The target is a peptidyl-prolyl cis-trans isomerase from Iodidimonas gelatinilytica, and the binder is a 92-residue minibinder.

Target sequence: MVTVHYEGRLTDGTVFDSSYERGQPATFPSDRLIPGWVEILPMMSVGDEWEIVIPSELAYGPRGAGGSIPPNSTLIFKLELLDVANKG
Starting binder sequence: QSKRKRLLVKLSPAKSLEEARKKVPKGLEEMAAGLKELYPEKYKEYEEDFKKAIKEAKKKGRVKPTPVINVIIIKKKDGTYLLQHNLYEKEQ

Every structure and every outcome described below comes from computation; none has been measured at the bench.

Trial 1 makes three mutations to the starting design: V to L at position 9, L to M at position 11 and L to Y at position 38. V9 and L11 sit on the binder's first strand. V9 packs against the target's I40 and W50, L11 against its G36 and L58, and both backbones hydrogen-bond with the target's strand. L38, on the first helix, only grazes the target's E51 and I76. As far as binding the target goes, the trio is predicted to be detrimental, and the starting design stays the best so far. The model settles on no clear placement for the new side chains. Leucine and methionine are still greasy, so a likely problem is shape rather than polarity, though the three mutations can't be separated.

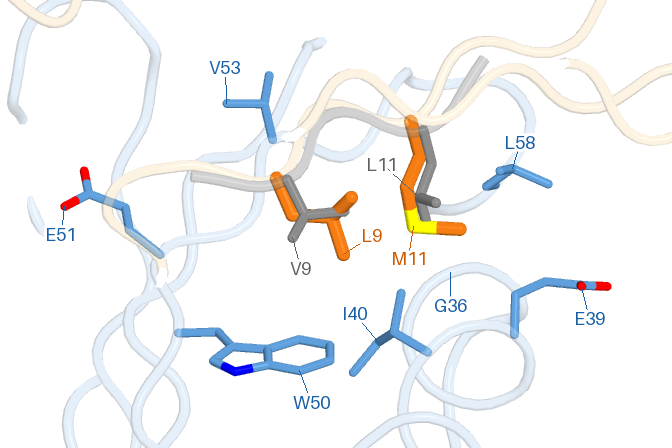
V9L and L11M on the binder (old side chains gray, new ones orange), with the target's G36, E39, I40, W50, E51, V53 and L58 in blue. Here and below, any dashes link polar atoms that lie close in one sampled model; the text goes by what most predictions agree on, which may be fewer bonds.

Trial 2 goes back to the starting design and changes R to E at position 6 and S to T at position 12. R6, in the loop before the first strand, lies against the target's W50; S12 makes slight contact with the target's P55. The binder carrying R6E and S12T is predicted to underperform the best design so far, which is kept. No reliable contacts are modelled for either new residue. R6E reverses a charge beside W50, which probably costs more than the small S12T change.

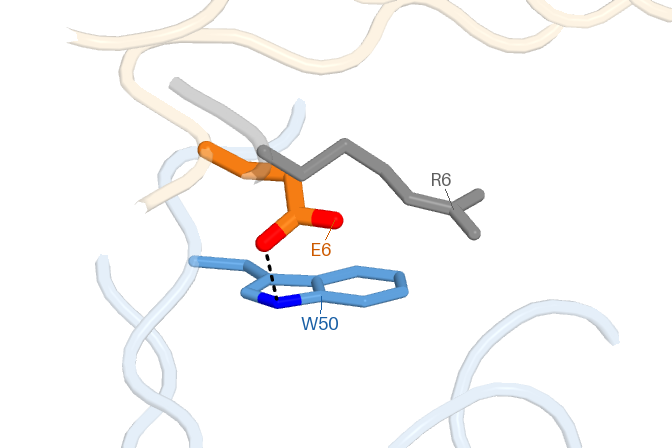
R6E on the binder, beside the target's W50.

Trial 3 takes the same parent and changes V to E at position 9, P to V at position 13 and L to F at position 82. P13, at the end of the first strand, rests on the target's P55, E57 and L58, and L82, on the third strand, sits against the target's E39. This variant shows much poorer predicted binding and is dropped. Its interface isn't resolved with any confidence. Putting a negative charge where V9 met I40 and W50 is the most obvious fault, but the other two mutations may contribute.

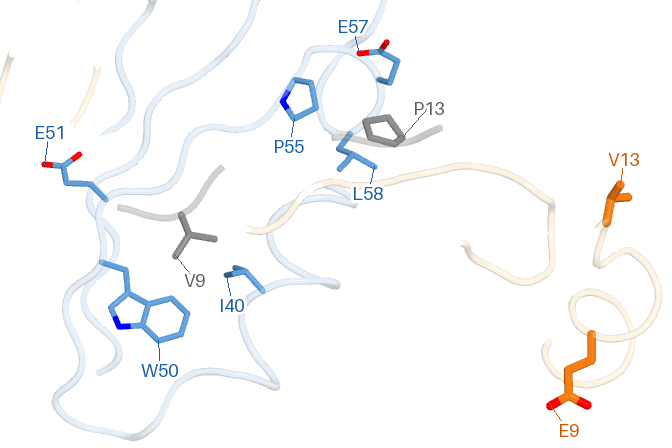
V9E and P13V laid onto the earlier design's pose, with the target's I40, W50, E51, P55, E57 and L58.

Trial 4 changes K to L at position 10 and L to V at position 28, again on the starting design. K10, on the first strand, packs on the target's V53; L28, on the first helix, has no steady contact with the target. Under K10L and L28V, the interface is predicted to become neither stronger nor weaker, so the parent is kept. L10 still packs on V53. Elsewhere, L11 picks up the target's I52 while V9 loses I40. The long carbon chain of lysine may already give V53 much of what leucine offers.

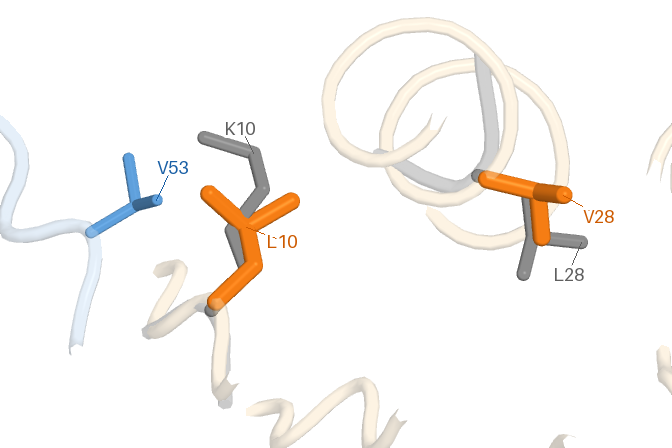
K10L and L28V on the binder, with the target's V53.

Trial 5 changes K to R at position 23, Y to V at position 39 and L to Q at position 82. K23 is a helix residue without steady target contact. Y39, in a loop, both packs on the target's E51 and hydrogen-bonds to it, while L82 covers the target's E39. For binding the target, this set is predicted to be strongly detrimental, and it isn't carried forward. The model offers no trustworthy contacts for it. Valine can't make the side-chain hydrogen bond of tyrosine, a plausible part of the loss, with L82Q a second suspect.

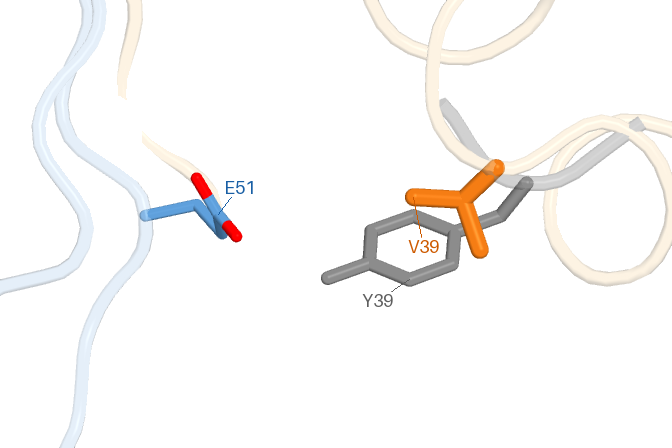
Y39V laid onto the earlier design's pose, with the target's E51.

Trial 6 changes R to F at position 6, V to R at position 9 and K to S at position 76. In the parent, R6 covers the target's W50, V9 packs on I40 and W50, and K76, on the second strand, forms a salt bridge with the target's E39. The binder with these three mutations is predicted to fall far behind the best design so far, which stands. Its side chains have no dependable placement. V9R brings charge into a greasy contact and K76S removes the salt-bridge partner, so either could plausibly hurt.

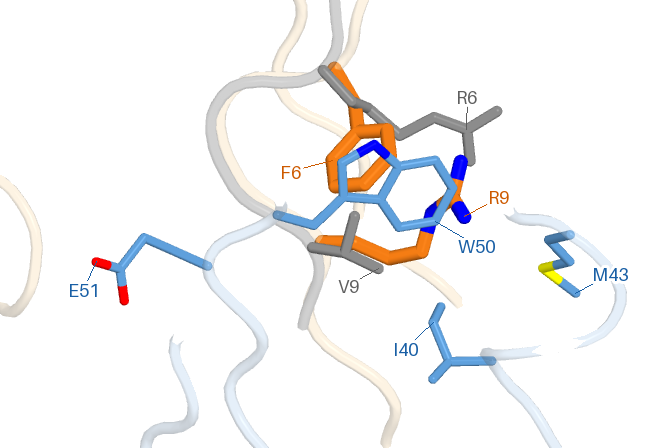
R6F and V9R laid onto the earlier design's pose, with the target's I40, M43, W50 and E51.

Trial 7 changes K to Q at position 10, S to A at position 12 and L to A at position 82. These residues touch the target's V53, P55 and E39 respectively, S12 only lightly. The variant shows poorer predicted binding, and the starting design remains the best so far. Where the new residues would sit is unclear. Glutamine is shorter than lysine and alanine is much smaller than leucine, so lost packing is a reasonable guess.

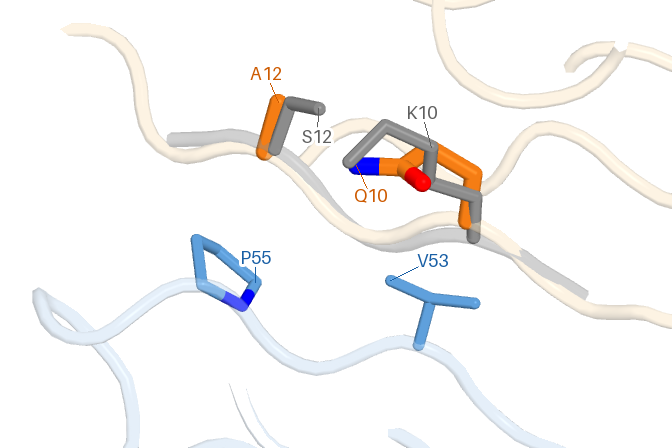
K10Q and S12A on the binder, with the target's V53 and P55.

Trial 8 changes three neighbors: R to L at position 6, L to F at position 7 and L to V at position 8. R6 packs on the target's W50, L7 brushes its E51, and L8 packs on E51 more fully. Under these mutations, the interface is predicted to become much weaker, and the parent is retained. The computed contacts are too uncertain to read. R6L gives up the positive charge beside W50, as R6E and R6F did, but the shares of L7F and L8V are unknown.

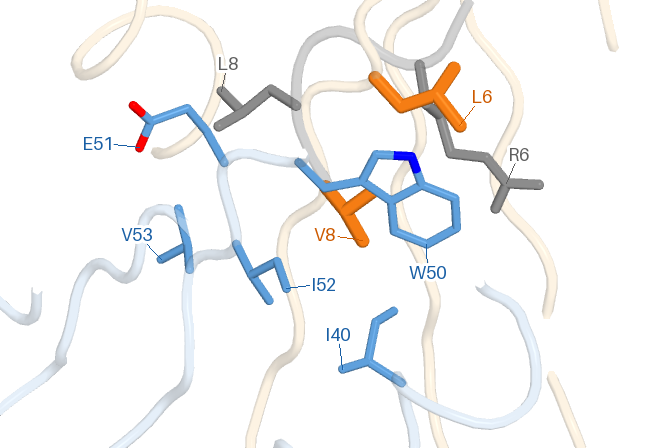
R6L and L8V laid onto the earlier design's pose, with the target's I40, W50, E51, I52 and V53.

Trial 9 changes V to A at position 9 and K to G at position 23. V9 is the strand residue on the target's I40 and W50; K23 lies on the first helix, away from steady contact. As far as binding goes, the pair is predicted to be severely detrimental and is set aside. No firm pose emerges. Alanine leaves less surface to pack on I40 and W50, while glycine tends to loosen a helix, so both mutations are suspects.

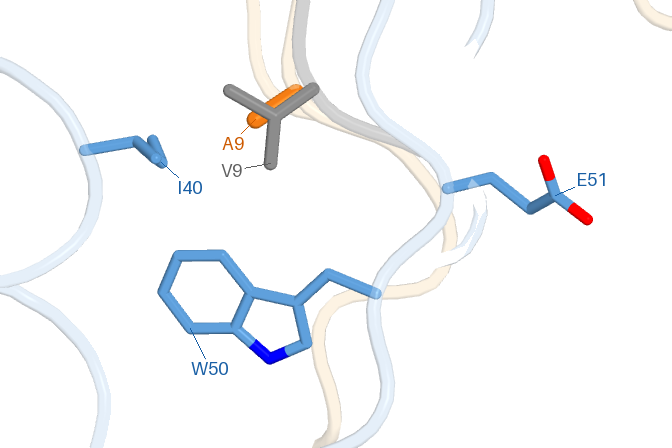
V9A laid onto the earlier design's pose, with the target's I40, W50 and E51.

Trial 10 changes K to R at position 3 and L to K at position 38. K3 is in the opening loop with no steady target contact, and L38 lightly touches the target's E51 and I76. The binder carrying both is predicted to underperform the best design so far, which doesn't change. The new contacts can't be read with confidence. L38K, which trades a greasy side chain for a charged one near I76, seems the likelier cause, since K3R keeps its charge and lies off the interface.

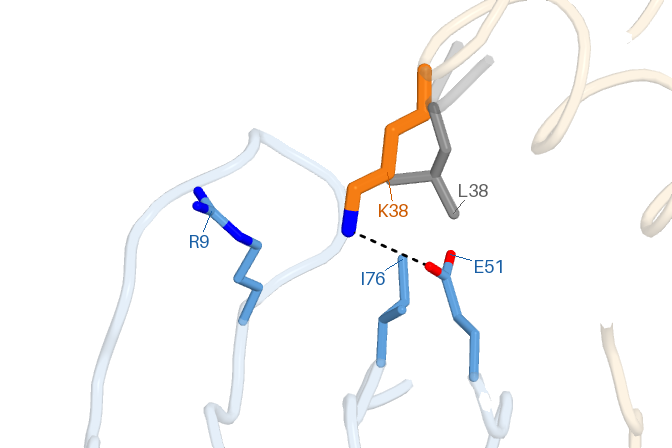
L38K on the binder, with the target's R9, E51 and I76.

Trial 11 changes L to M at position 11 and Y to F at position 39. L11 packs on the target's G36 and L58, and Y39 hydrogen-bonds to and packs on its E51. This variant shows far poorer predicted binding, and the parent stays in place. Its interface is poorly defined in the model. Phenylalanine keeps the ring but lacks the hydroxyl, so losing the hydrogen bond to E51 may matter; L11M can't be excluded.

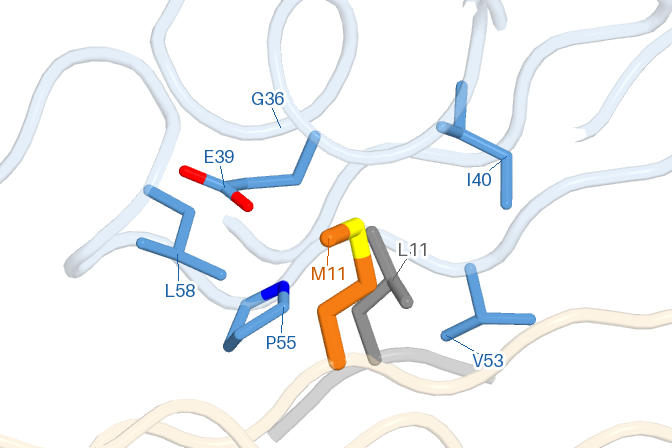
L11M on the binder, with the target's G36, E39, I40, V53, P55 and L58.

Trial 12 changes L to K at position 8, K to F at position 10 and K to H at position 23. L8 packs on the target's E51, K10 on its V53, and K23 on nothing steadily. With these mutations, the interface is predicted to become much weaker, so the best design so far is unchanged. The contacts are again unresolved. L8K should in principle attract E51, yet that isn't enough to rescue the set, and the contacts don't show which mutation does the damage.

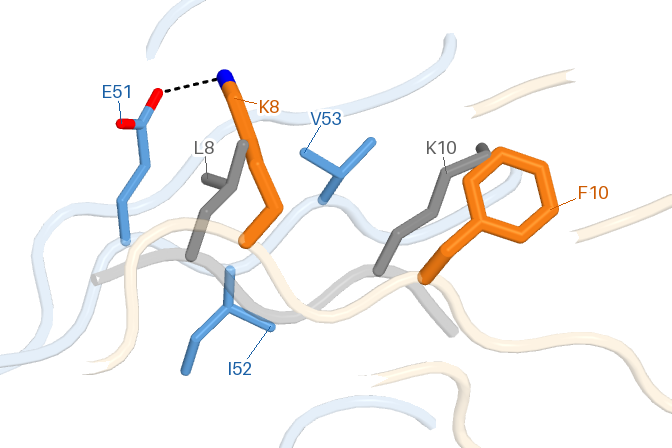
L8K and K10F on the binder, with the target's E51, I52 and V53.

Trial 13 changes R to Y at position 6, L to V at position 11 and Q to Y at position 84. Their partners on the target are W50 for R6, G36 and L58 for L11, and M43 for Q84, which is on the third strand. In terms of binding, the three together are predicted to be detrimental, and they are discarded. The model doesn't place them clearly. Valine is smaller than leucine and probably fills the space near L58 less well, while R6Y again removes the charge next to W50.

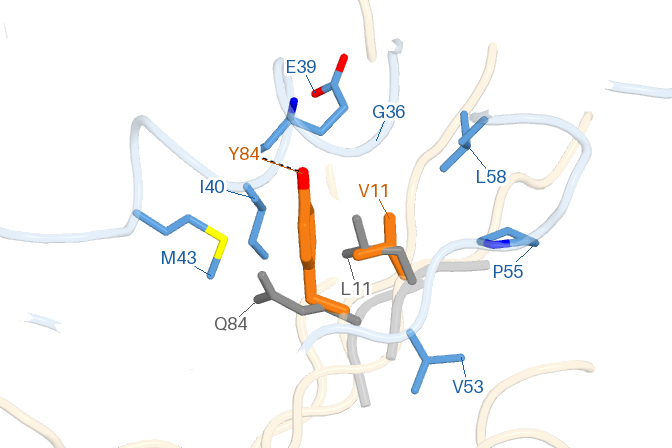
L11V and Q84Y on the binder, with the target's G36, E39, I40, M43, V53, P55 and L58.

Trial 14 changes G to V at position 34 and L to F at position 35. Both are on the first helix, and neither has steady contact with the target in the parent. The binder carrying this pair is predicted to outperform the best design so far and replaces it. V34 now packs on the target's V53 and I76, while F35 still has no steady contact. A greasy side chain where glycine had none likely helps, though what F35 adds is unclear.

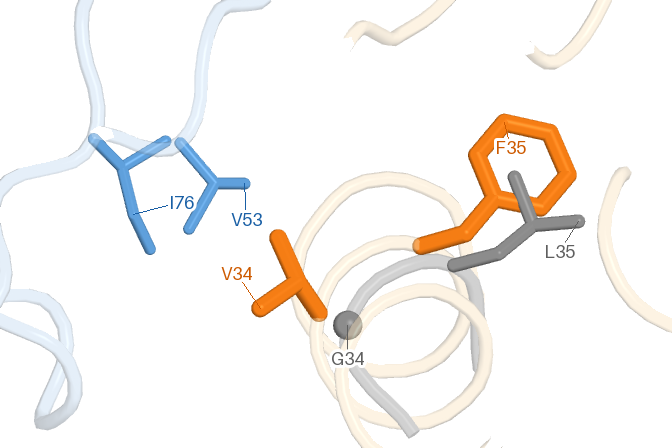
G34V and L35F on the binder, with the target's V53 and I76.

Trial 15 builds on that new parent, with V34 and F35 in place, and changes L to S at position 7, L to I at position 38 and Y to F at position 39. L7 brushes the target's E51, L38 lightly touches R9, E51 and I76, and Y39 hydrogen-bonds to E51 and packs on it. The variant shows poorer predicted binding, so the trial 14 design is kept. I38 packs on I76 and F39 still packs on E51, but without the hydrogen bond, and the whole pose shifts. The missing hydroxyl is one plausible reason.

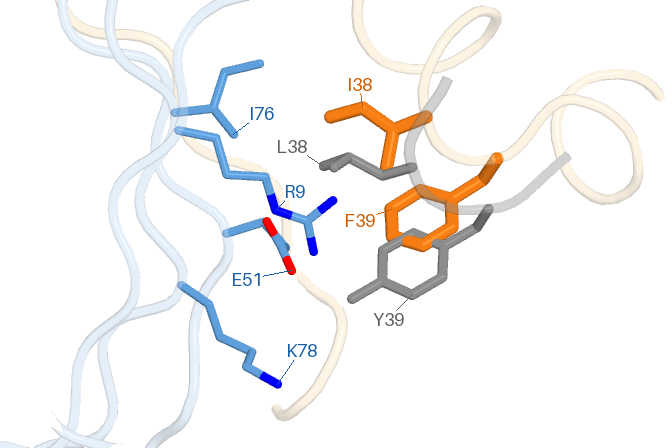
L38I and Y39F on the binder, with the target's R9, E51, I76 and K78.

Trial 16 also starts from the trial 14 design and changes V to I at position 9, E to N at position 37 and N to D at position 70. V9 packs on the target's I40 and W50; E37, on the first helix, and N70, on the second strand, have no steady contact. Under these mutations, the interface is predicted to become much stronger, and this is the new best design so far. I9 keeps its backbone hydrogen bonds with E51 and V53 and packs on I40, M43 and I52, while Q84 loses its packing on M43. The extra carbon of isoleucine likely adds greasy contact, but N37 and D70 may also play a part.

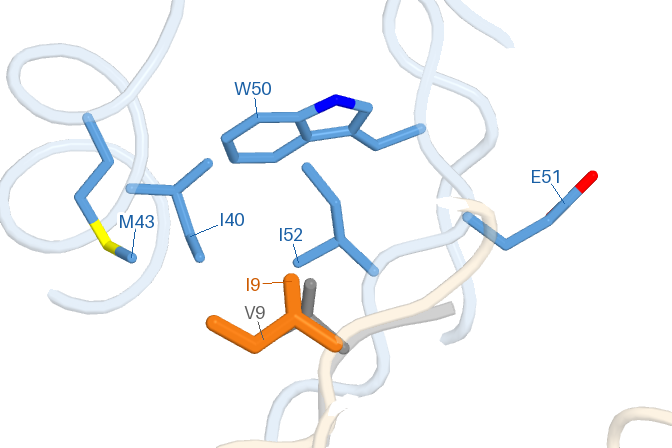
V9I on the binder, with the target's I40, M43, W50, E51 and I52.

Trial 17 takes the trial 16 design and changes L to A at position 8 and Q to R at position 84. L8 packs on the target's E51, and Q84 only skims M43. For binding, the two are predicted to be strongly detrimental, and the parent is kept. R84 gains packing on M43, but A8 has no steady contact, L38 loses E51 and the pose shifts. Alanine is probably too small to replace leucine here.

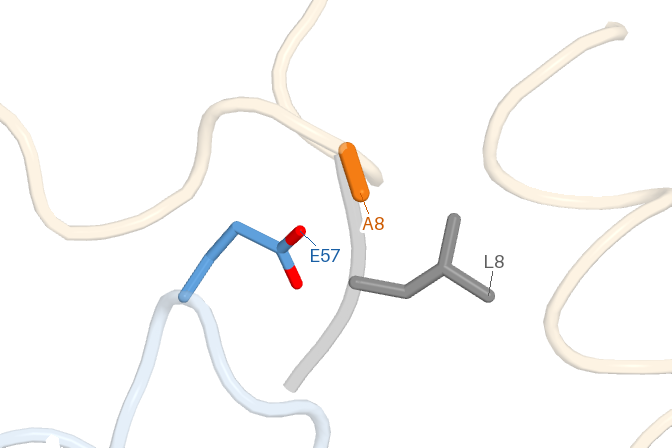
L8A, with the old binder laid onto the new pose, and the target's E57.

The overall best is therefore the trial 16 design, which carries G34V, L35F, V9I, E37N and N70D and is predicted to be far better than the start.

Final binder sequence: QSKRKRLLIKLSPAKSLEEARKKVPKGLEEMAAVFKNLYPEKYKEYEEDFKKAIKEAKKKGRVKPTPVIDVIIIKKKDGTYLLQHNLYEKEQ

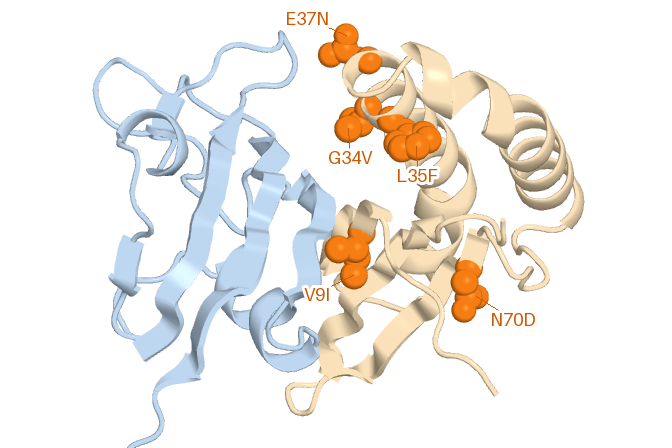
The whole final complex, with the target in pale blue, the binder in pale orange and the side chains that differ from the start as orange spheres.

The predictions favor a binder whose first strand pairs with the target's E51 to V53 and presents greasy side chains. Position 9 carries the most evidence: isoleucine is favored and valine is workable, while leucine, alanine, glutamate and arginine all sit in losing sets. Leucine is the safest choice at 8 and 11, and proline at 13, where only valine was tried. Position 10 seems to accept lysine or leucine. On the first helix, a valine at 34 reaches V53 and I76, and leucine at 38 is best left alone.

Polar contacts matter around the edge. Arginine at 6 beside W50 outlasts glutamate, phenylalanine, leucine and tyrosine. Tyrosine at 39 is favored for its hydrogen bond to E51, and lysine at 76 for its salt bridge with E39. What to avoid is charge at position 9, undersized side chains at 8 and 9, and loss of the hydroxyl at 39. Since every trial combined mutations, these remain leanings rather than proofs, and testing V9I and G34V singly would sharpen them most.